Scientist: The target is the nucleoid-associated protein KJN90_12745 from Gammaproteobacteria.

Target sequence: MKQARDMQEQMKKAQEEALSNVVEGESGAGMVKITMNGRHDVKQVELAAGLLQEDKEVVEDLIAAAVNDAVRKIEDSNKEALSGMASGFKLPEGFKFPF

Starting minibinder: SSPEEERLKEVAEKARRMLRMAKEQGDEEMEKKLKKRILKMAVLVRIIGPSEEVAELFEEVLNE

Predicted complex (target, then binder):
């Protein structure tokens, strides 16, 4: 009973920590930078000086690209963490992973 | 189910066997290390997928 509640609390804390992980998405060689966490909250948008002098469509496209880059980085970071942890389950020599 | 899901199910079964071996050998340090890793994997699977079913498998291993 107490062990099950402790595990649930630990899992909730670990989940909150993973979802608070932050990346920086970018586009246009850094002209747009977006700070995003694992919940996909956009924490900050930075636009290079002079970007607002560009055509509206250019700015809109770069913002969308930076958001998509941030989402990709979140997904890649989580996949790398999961893959790294999975590799720690090595069986005795002679056992083969199907992947 | 997806190839990614099948791979993680196999990892969960592997984790179950390793945890059982650590318990049978009385290797408390290995048991603790394995449980910590399994807990972190369950969390990540719930966040990114591939499914809640796989996350539940890792959680079941922890409760054995």

Colleague: Nothing here rests on binding measurements; every structure and outcome is predicted.

Scientist: The first step makes Leu34→Ile, Lys40→Leu and Met41→Trp in the binder. Leu34 touches the target's Phe89, Lys40 its Met85, and Met41 its Leu82, Met85, Ala86 and Phe89. Does this hurt binding?

Colleague: Yes, predicted binding falls, and no reliable complex emerges. Tryptophan may be too bulky to replace flexible methionine, though any of the substitutions could be responsible.

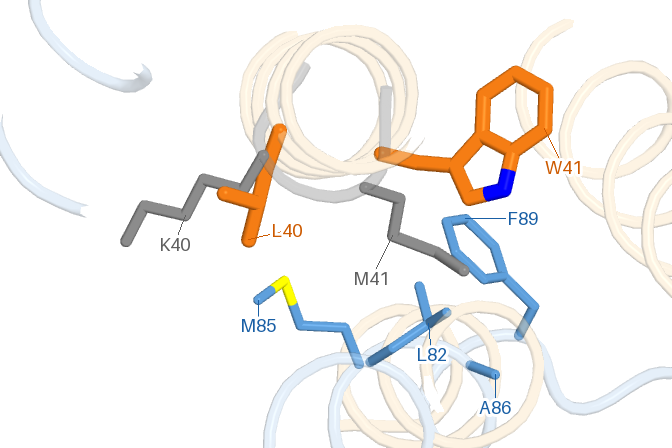
Met41→Trp and Lys40→Leu, overlaid on the earlier pose near Leu82, Met85, Ala86 and Phe89, with old side chains gray, new ones orange and target residues blue. In every panel, a dashed line is a polar contact in that particular model; only those that persist from model to model count as bonds in the text.

Scientist: How would you classify Lys40→Ala with Ala42→Met? Lys40 rests on the target's Met85, while Ala42 grazes its Met11.

Colleague: Detrimental, by prediction, again without a dependable pose. Lost packing at 40 or crowding at 42 could explain it. We keep the starting sequence.

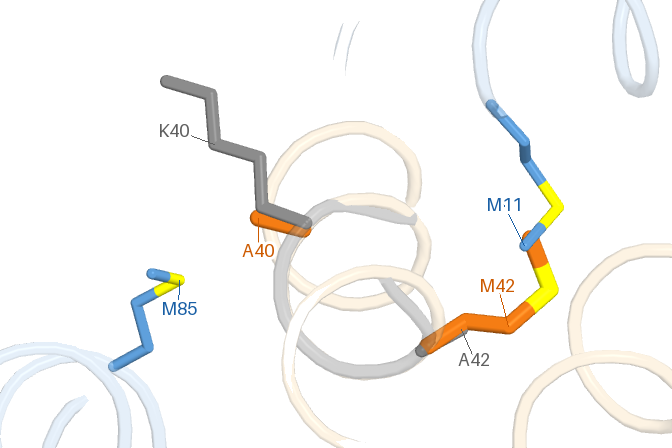
Lys40→Ala and Ala42→Met, overlaid on the earlier pose near the target's Met11 and Met85.

Scientist: Glu10→Asp and Val45→Ile: good idea or bad? Glu10 has no steady partner, and Val45 meets the target's Leu82.

Colleague: Good; predicted affinity rises, making this the working design. Asp10 has no partner either, and the binder's Arg37 loses the target's Gly88. Ile45 may fit Leu82 more snugly with its extra carbon, but neither substitution appears alone.

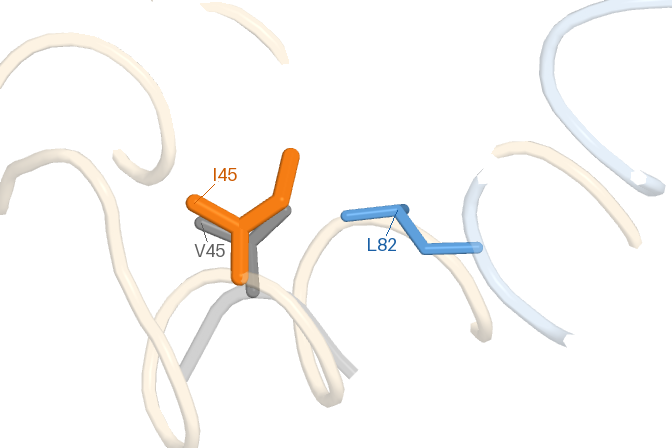
Val45→Ile beside the target's Leu82.

Scientist: Could Pro50→Ile boost binding? This loop proline makes no lasting target contact.

Colleague: Yes, the predicted gain is large, and we carry it forward. Ile50 only brushes the target's Leu82, against which the binder's Ile48 gains packing. Removing a rigid proline may let the end of the second helix settle better.

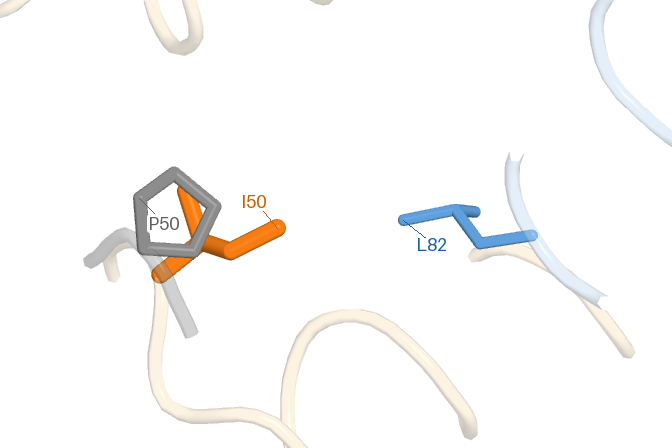
Pro50→Ile near the target's Leu82.

Scientist: Does Leu34→Ile alone, next to the target's Phe89, do any harm?

Colleague: No, predicted binding is essentially unchanged. Ile34 makes only glancing contact, so close packing here seems optional. Leucine stays.

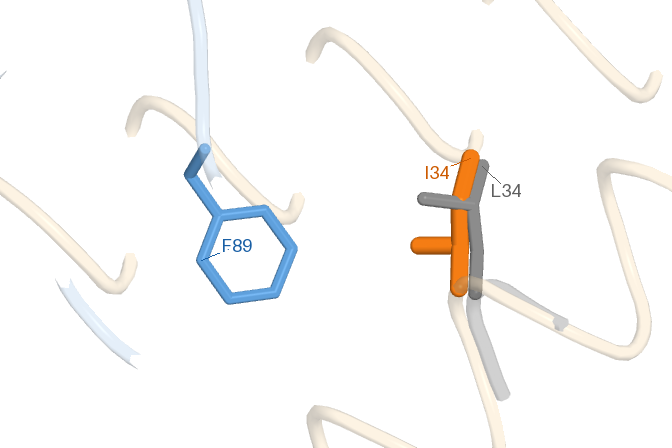
Leu34→Ile beside the target's Phe89.

Scientist: Next are Lys14→Phe, Arg37→Leu and Val43→Ile. On the target, Lys14 touches Leu91, Arg37 touches Met85 and Phe89 and hydrogen-bonds to Met85's backbone, and Val43 meets Met11, Ala14 and Gln15. Enhancing, neutral or detrimental?

Colleague: Detrimental in the prediction, so we drop them. Phe14 moves to Phe89, Ile43 loses Ala14, and Leu37 keeps its packing but cannot donate a side-chain hydrogen bond. Those losses may outweigh some new hydrophobic contacts elsewhere.

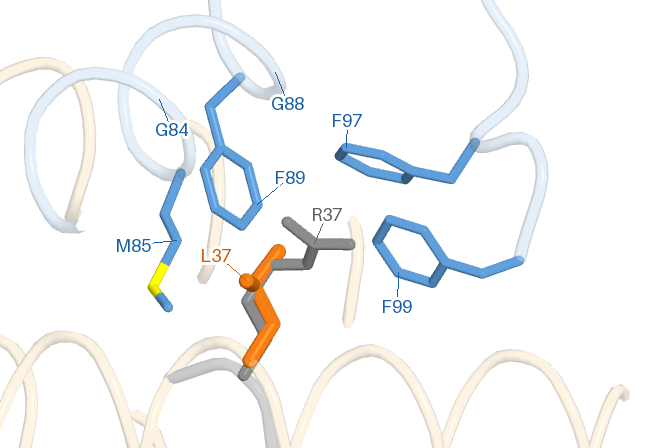
Arg37→Leu with the target's Gly84, Met85, Gly88, Phe89, Phe97 and Phe99.

Scientist: Are Asp10→Glu, Ala12→Leu and Met21→Glu a good idea? None of the old residues steadily touches the target.

Colleague: Yes, modelled affinity rises, and all join the working design. The restored Glu10 skims the target's Phe95, while Leu12 and Glu21 make no steady contact. The binder's Pro3 and Glu4 now reach the target's Pro98, and Arg7 its Phe95, although Leu44 loses Asn78 and Met85. The benefit may be indirect, through a better-seated first helix.

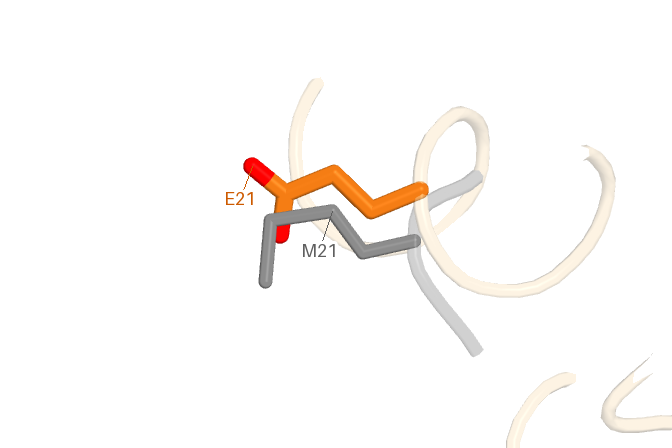
Met21→Glu, with no target residue close enough to draw.

Scientist: Could Ile38→Val with Met41→Trp strengthen binding? Both old residues touch the target's Phe89, and Met41 also meets Leu82, Met85 and Ala86.

Colleague: No, predicted binding drops sharply, with no trustworthy pose. Both variants containing Trp41 lose their pose, which suggests crowding, though the smaller Val38 might also leave a gap.

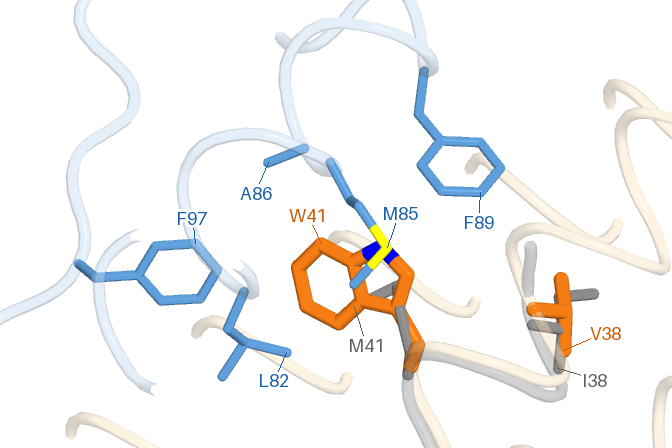
Met41→Trp and Ile38→Val with the target's Leu82, Met85, Ala86, Phe89 and Phe97.

Scientist: Take Glu4→Gln, Leu8→Met and Ile47→Val. Glu4 touches the target's Pro98 and Phe99, Leu8 its Leu82 and Phe97, and Ile47 its Leu19. Do they hurt?

Colleague: Yes, severely, in the prediction, so they are dropped. Gln4 loses Phe99, while Met8 and Val47 keep their partners. Shorter valine may cover Leu19 less well, but the contacts hardly explain so large a fall.

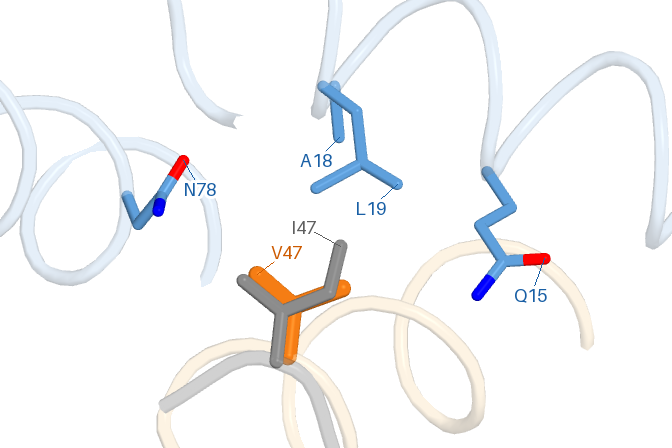
Ile47→Val with the target's Gln15, Ala18, Leu19 and Asn78.

Scientist: How would you rate Arg7→Asn, Leu34→Gln and Leu44→Ile? On the target, Arg7 lies against Phe95 and Phe97 and hydrogen-bonds to Lys96's backbone. Leu34 meets Phe89, and Leu44 meets Ala81 and Leu82.

Colleague: Detrimental to predicted affinity, so none is kept. Asn7 retains the bond but loses Phe97, Gln34 puts a polar group against Phe89, and Ile44 trades Ala81 for Asn78 and Met85. The binder's Lys14 also loses its bond to the target's Lys90. Poorer coverage of the aromatic rings is one plausible cause.

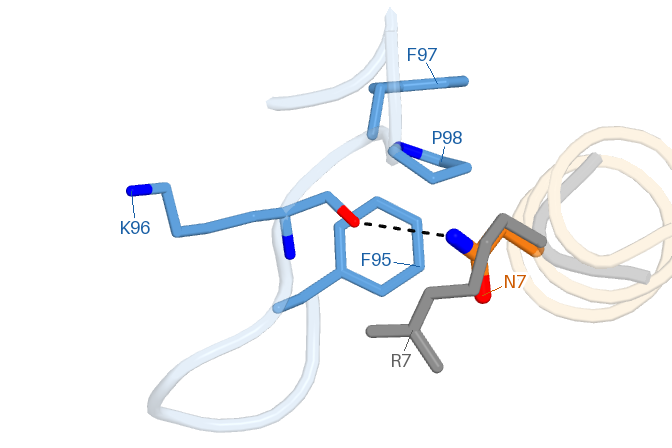
Arg7→Asn with the target's Phe95, Lys96, Phe97 and Pro98.

Scientist: Glu4→Ala, beside the target's Pro98 and Phe99: good or bad?

Colleague: Neither, really; predicted binding holds steady, and Glu4 stays. Ala4 touches only Pro98, so this position's charge and Phe99 contact both look dispensable. That shifts suspicion for the earlier Gln4 variant toward Met8 or Val47.

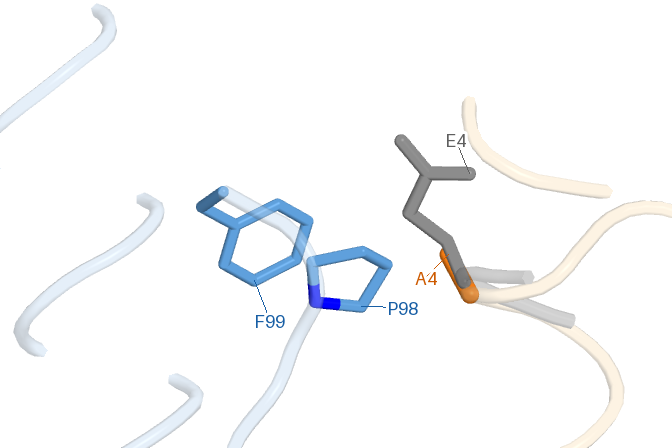
Glu4→Ala beside the target's Pro98 and Phe99.

Scientist: Could Leu39→Lys, Lys40→Phe and Ile48→Pro improve things? Leu39 touches the target's Gln10 and Met11, Lys40 its Met85, and Ile48 its Asn78, Lys79 and Leu82.

Colleague: No, predicted binding is far weaker, and the pose becomes unreliable. Proline may disrupt the helix, and Lys39 brings charge to a largely nonpolar contact. Every variant replacing Lys40 loses its pose too, though always with other substitutions.

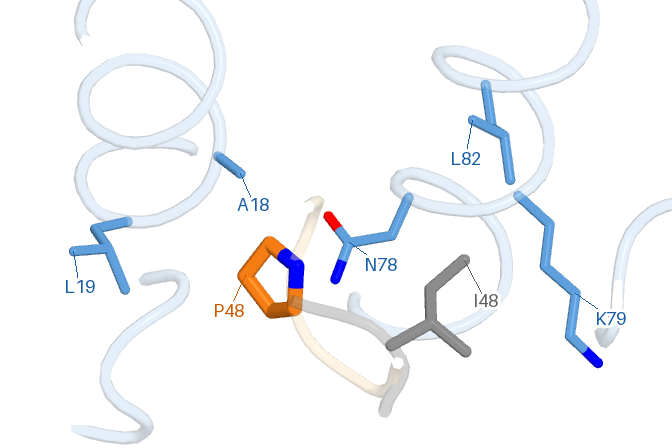
Ile48→Pro with the target's Ala18, Leu19, Asn78, Lys79 and Leu82.

Scientist: Now Lys14→Gln. The lysine touches the target's Lys90 and Leu91 and hydrogen-bonds to Lys90's backbone. Does binding suffer?

Colleague: No, it is predicted to stay about level. Gln14 preserves the bond and the packing, so positive charge seems unnecessary. The working design keeps lysine.

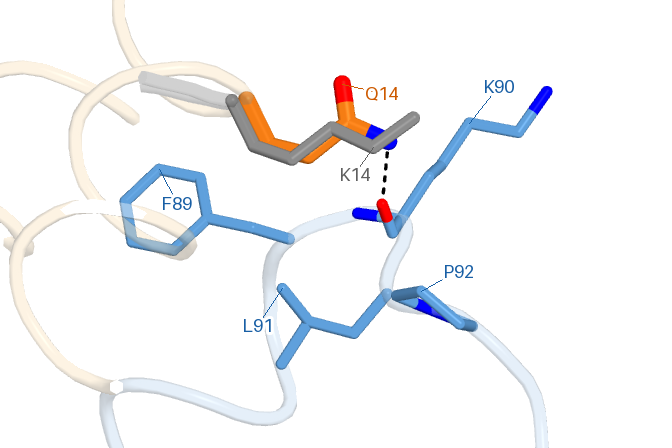
Lys14→Gln with the target's Phe89, Lys90, Leu91 and Pro92.

Scientist: What is the verdict on Val11→Ala with Ile47→Val? Val11 nestles among the target's Ala86, Phe89, Leu91 and Phe95, and Ile47 meets its Leu19.

Colleague: Strongly detrimental, as modelled, so neither is kept. Ala11 reaches only Ala86, and the binder's Pro3 and Glu4 lose the target's tail. Alanine probably leaves a hydrophobic hollow unfilled. Val47 still touches Leu19, but it appears in another large predicted drop and may share the blame.

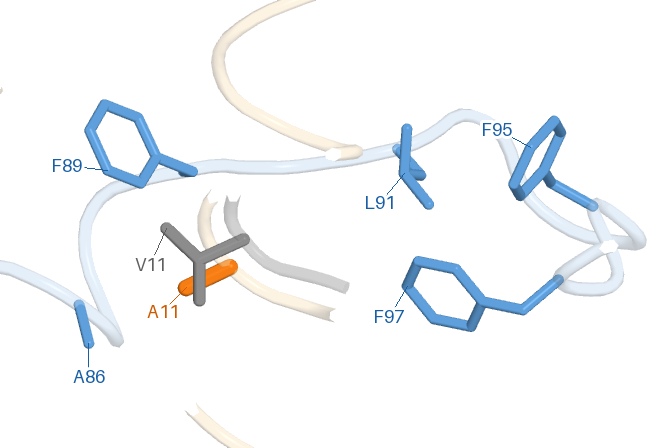
Val11→Ala with the target's Ala86, Phe89, Leu91, Phe95 and Phe97.

Scientist: Is Arg37→Tyr a good idea? Arginine lies along the target's Met85, Gly88 and Phe89, bonding to Met85's backbone.

Colleague: A bad one; predicted affinity plunges, so arginine stays. Tyr37 keeps the bond but loses Gly88. On the binder's first helix, Pro3 loses Pro98, Arg7 loses Phe97, and Lys14 loses its bond to Lys90. The bond at 37 thus seems insufficient, and arginine's flexible reach or charge may matter.

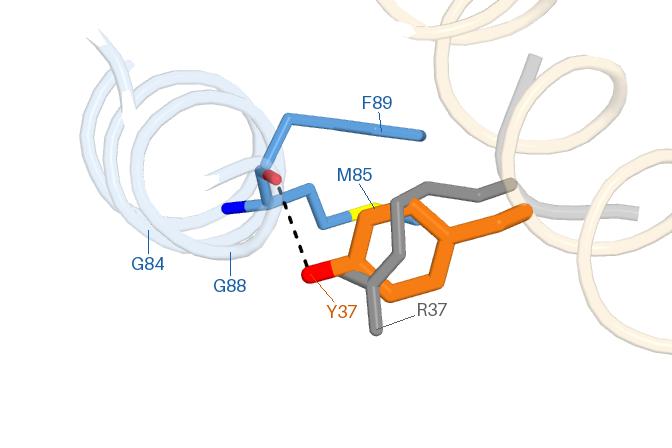
Arg37→Tyr with the target's Gly84, Met85, Gly88 and Phe89.

Scientist: Could Lys14→Arg with Val43→Ile boost binding? Lys14 bonds to the target's Lys90 and touches Leu91, while Val43 meets its Met11, Ala14 and Gln15.

Colleague: No, they likely reduce predicted binding. Arg14 keeps the bond but packs against Phe89 and Pro92 instead. Ile43 keeps its partners, yet both variants carrying it fare worse, so space may be tight.

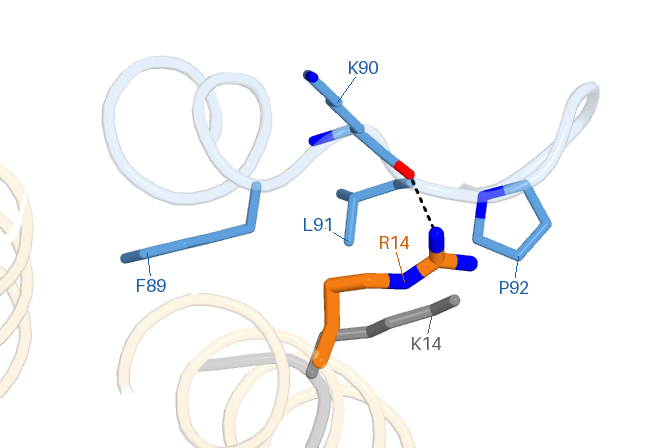
Lys14→Arg with the target's Phe89, Lys90, Leu91 and Pro92.

Scientist: Which design is best overall?

Colleague: The working design, carrying Ala12→Leu, Met21→Glu, Val45→Ile and Pro50→Ile. It is predicted to bind far better than the start, with a confidently modelled interface in which Ile50 now rests on the target's Phe99.

Final sequence: SSPEEERLKEVLEKARRMLREAKEQGDEEMEKKLKKRILKMAVLIRIIGISEEVAELFEEVLNE

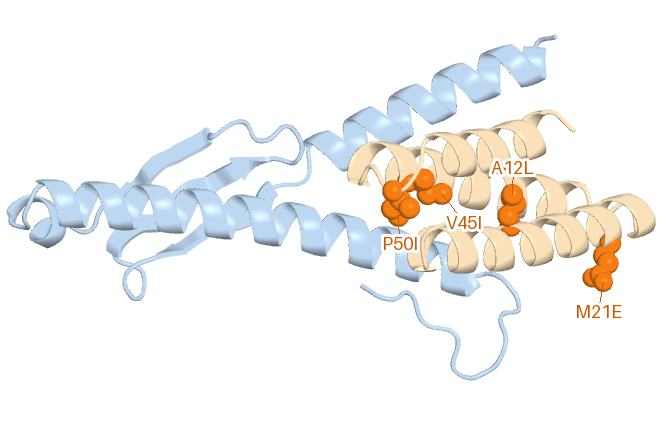
The whole final complex, with the target pale blue, the binder pale orange and side chains that differ from the start as orange spheres.

Scientist: So what does this target want from a binder?

Colleague: The predictions favor well-fitted aliphatic side chains. The binder's Val11, Ile38 and Met41 surround the target's Phe89, while Leu8, Met41, Leu44, Ile45 and Ile48 cover its Leu82. Leu39, Val43 and Ile47 line its first helix, and the loop does better with isoleucine than proline at 50.

They also favor long polar side chains that pack while bonding to the target's backbone: Arg7, Arg37, and lysine or glutamine at 14. Position 4 tolerates alanine, and 34 isoleucine.

The clearest thing to avoid is tyrosine at 37. On evidence from combined substitutions only, also avoid enlarging 41 or 43, shrinking 11 or 47, replacing Lys40, and putting proline at 48.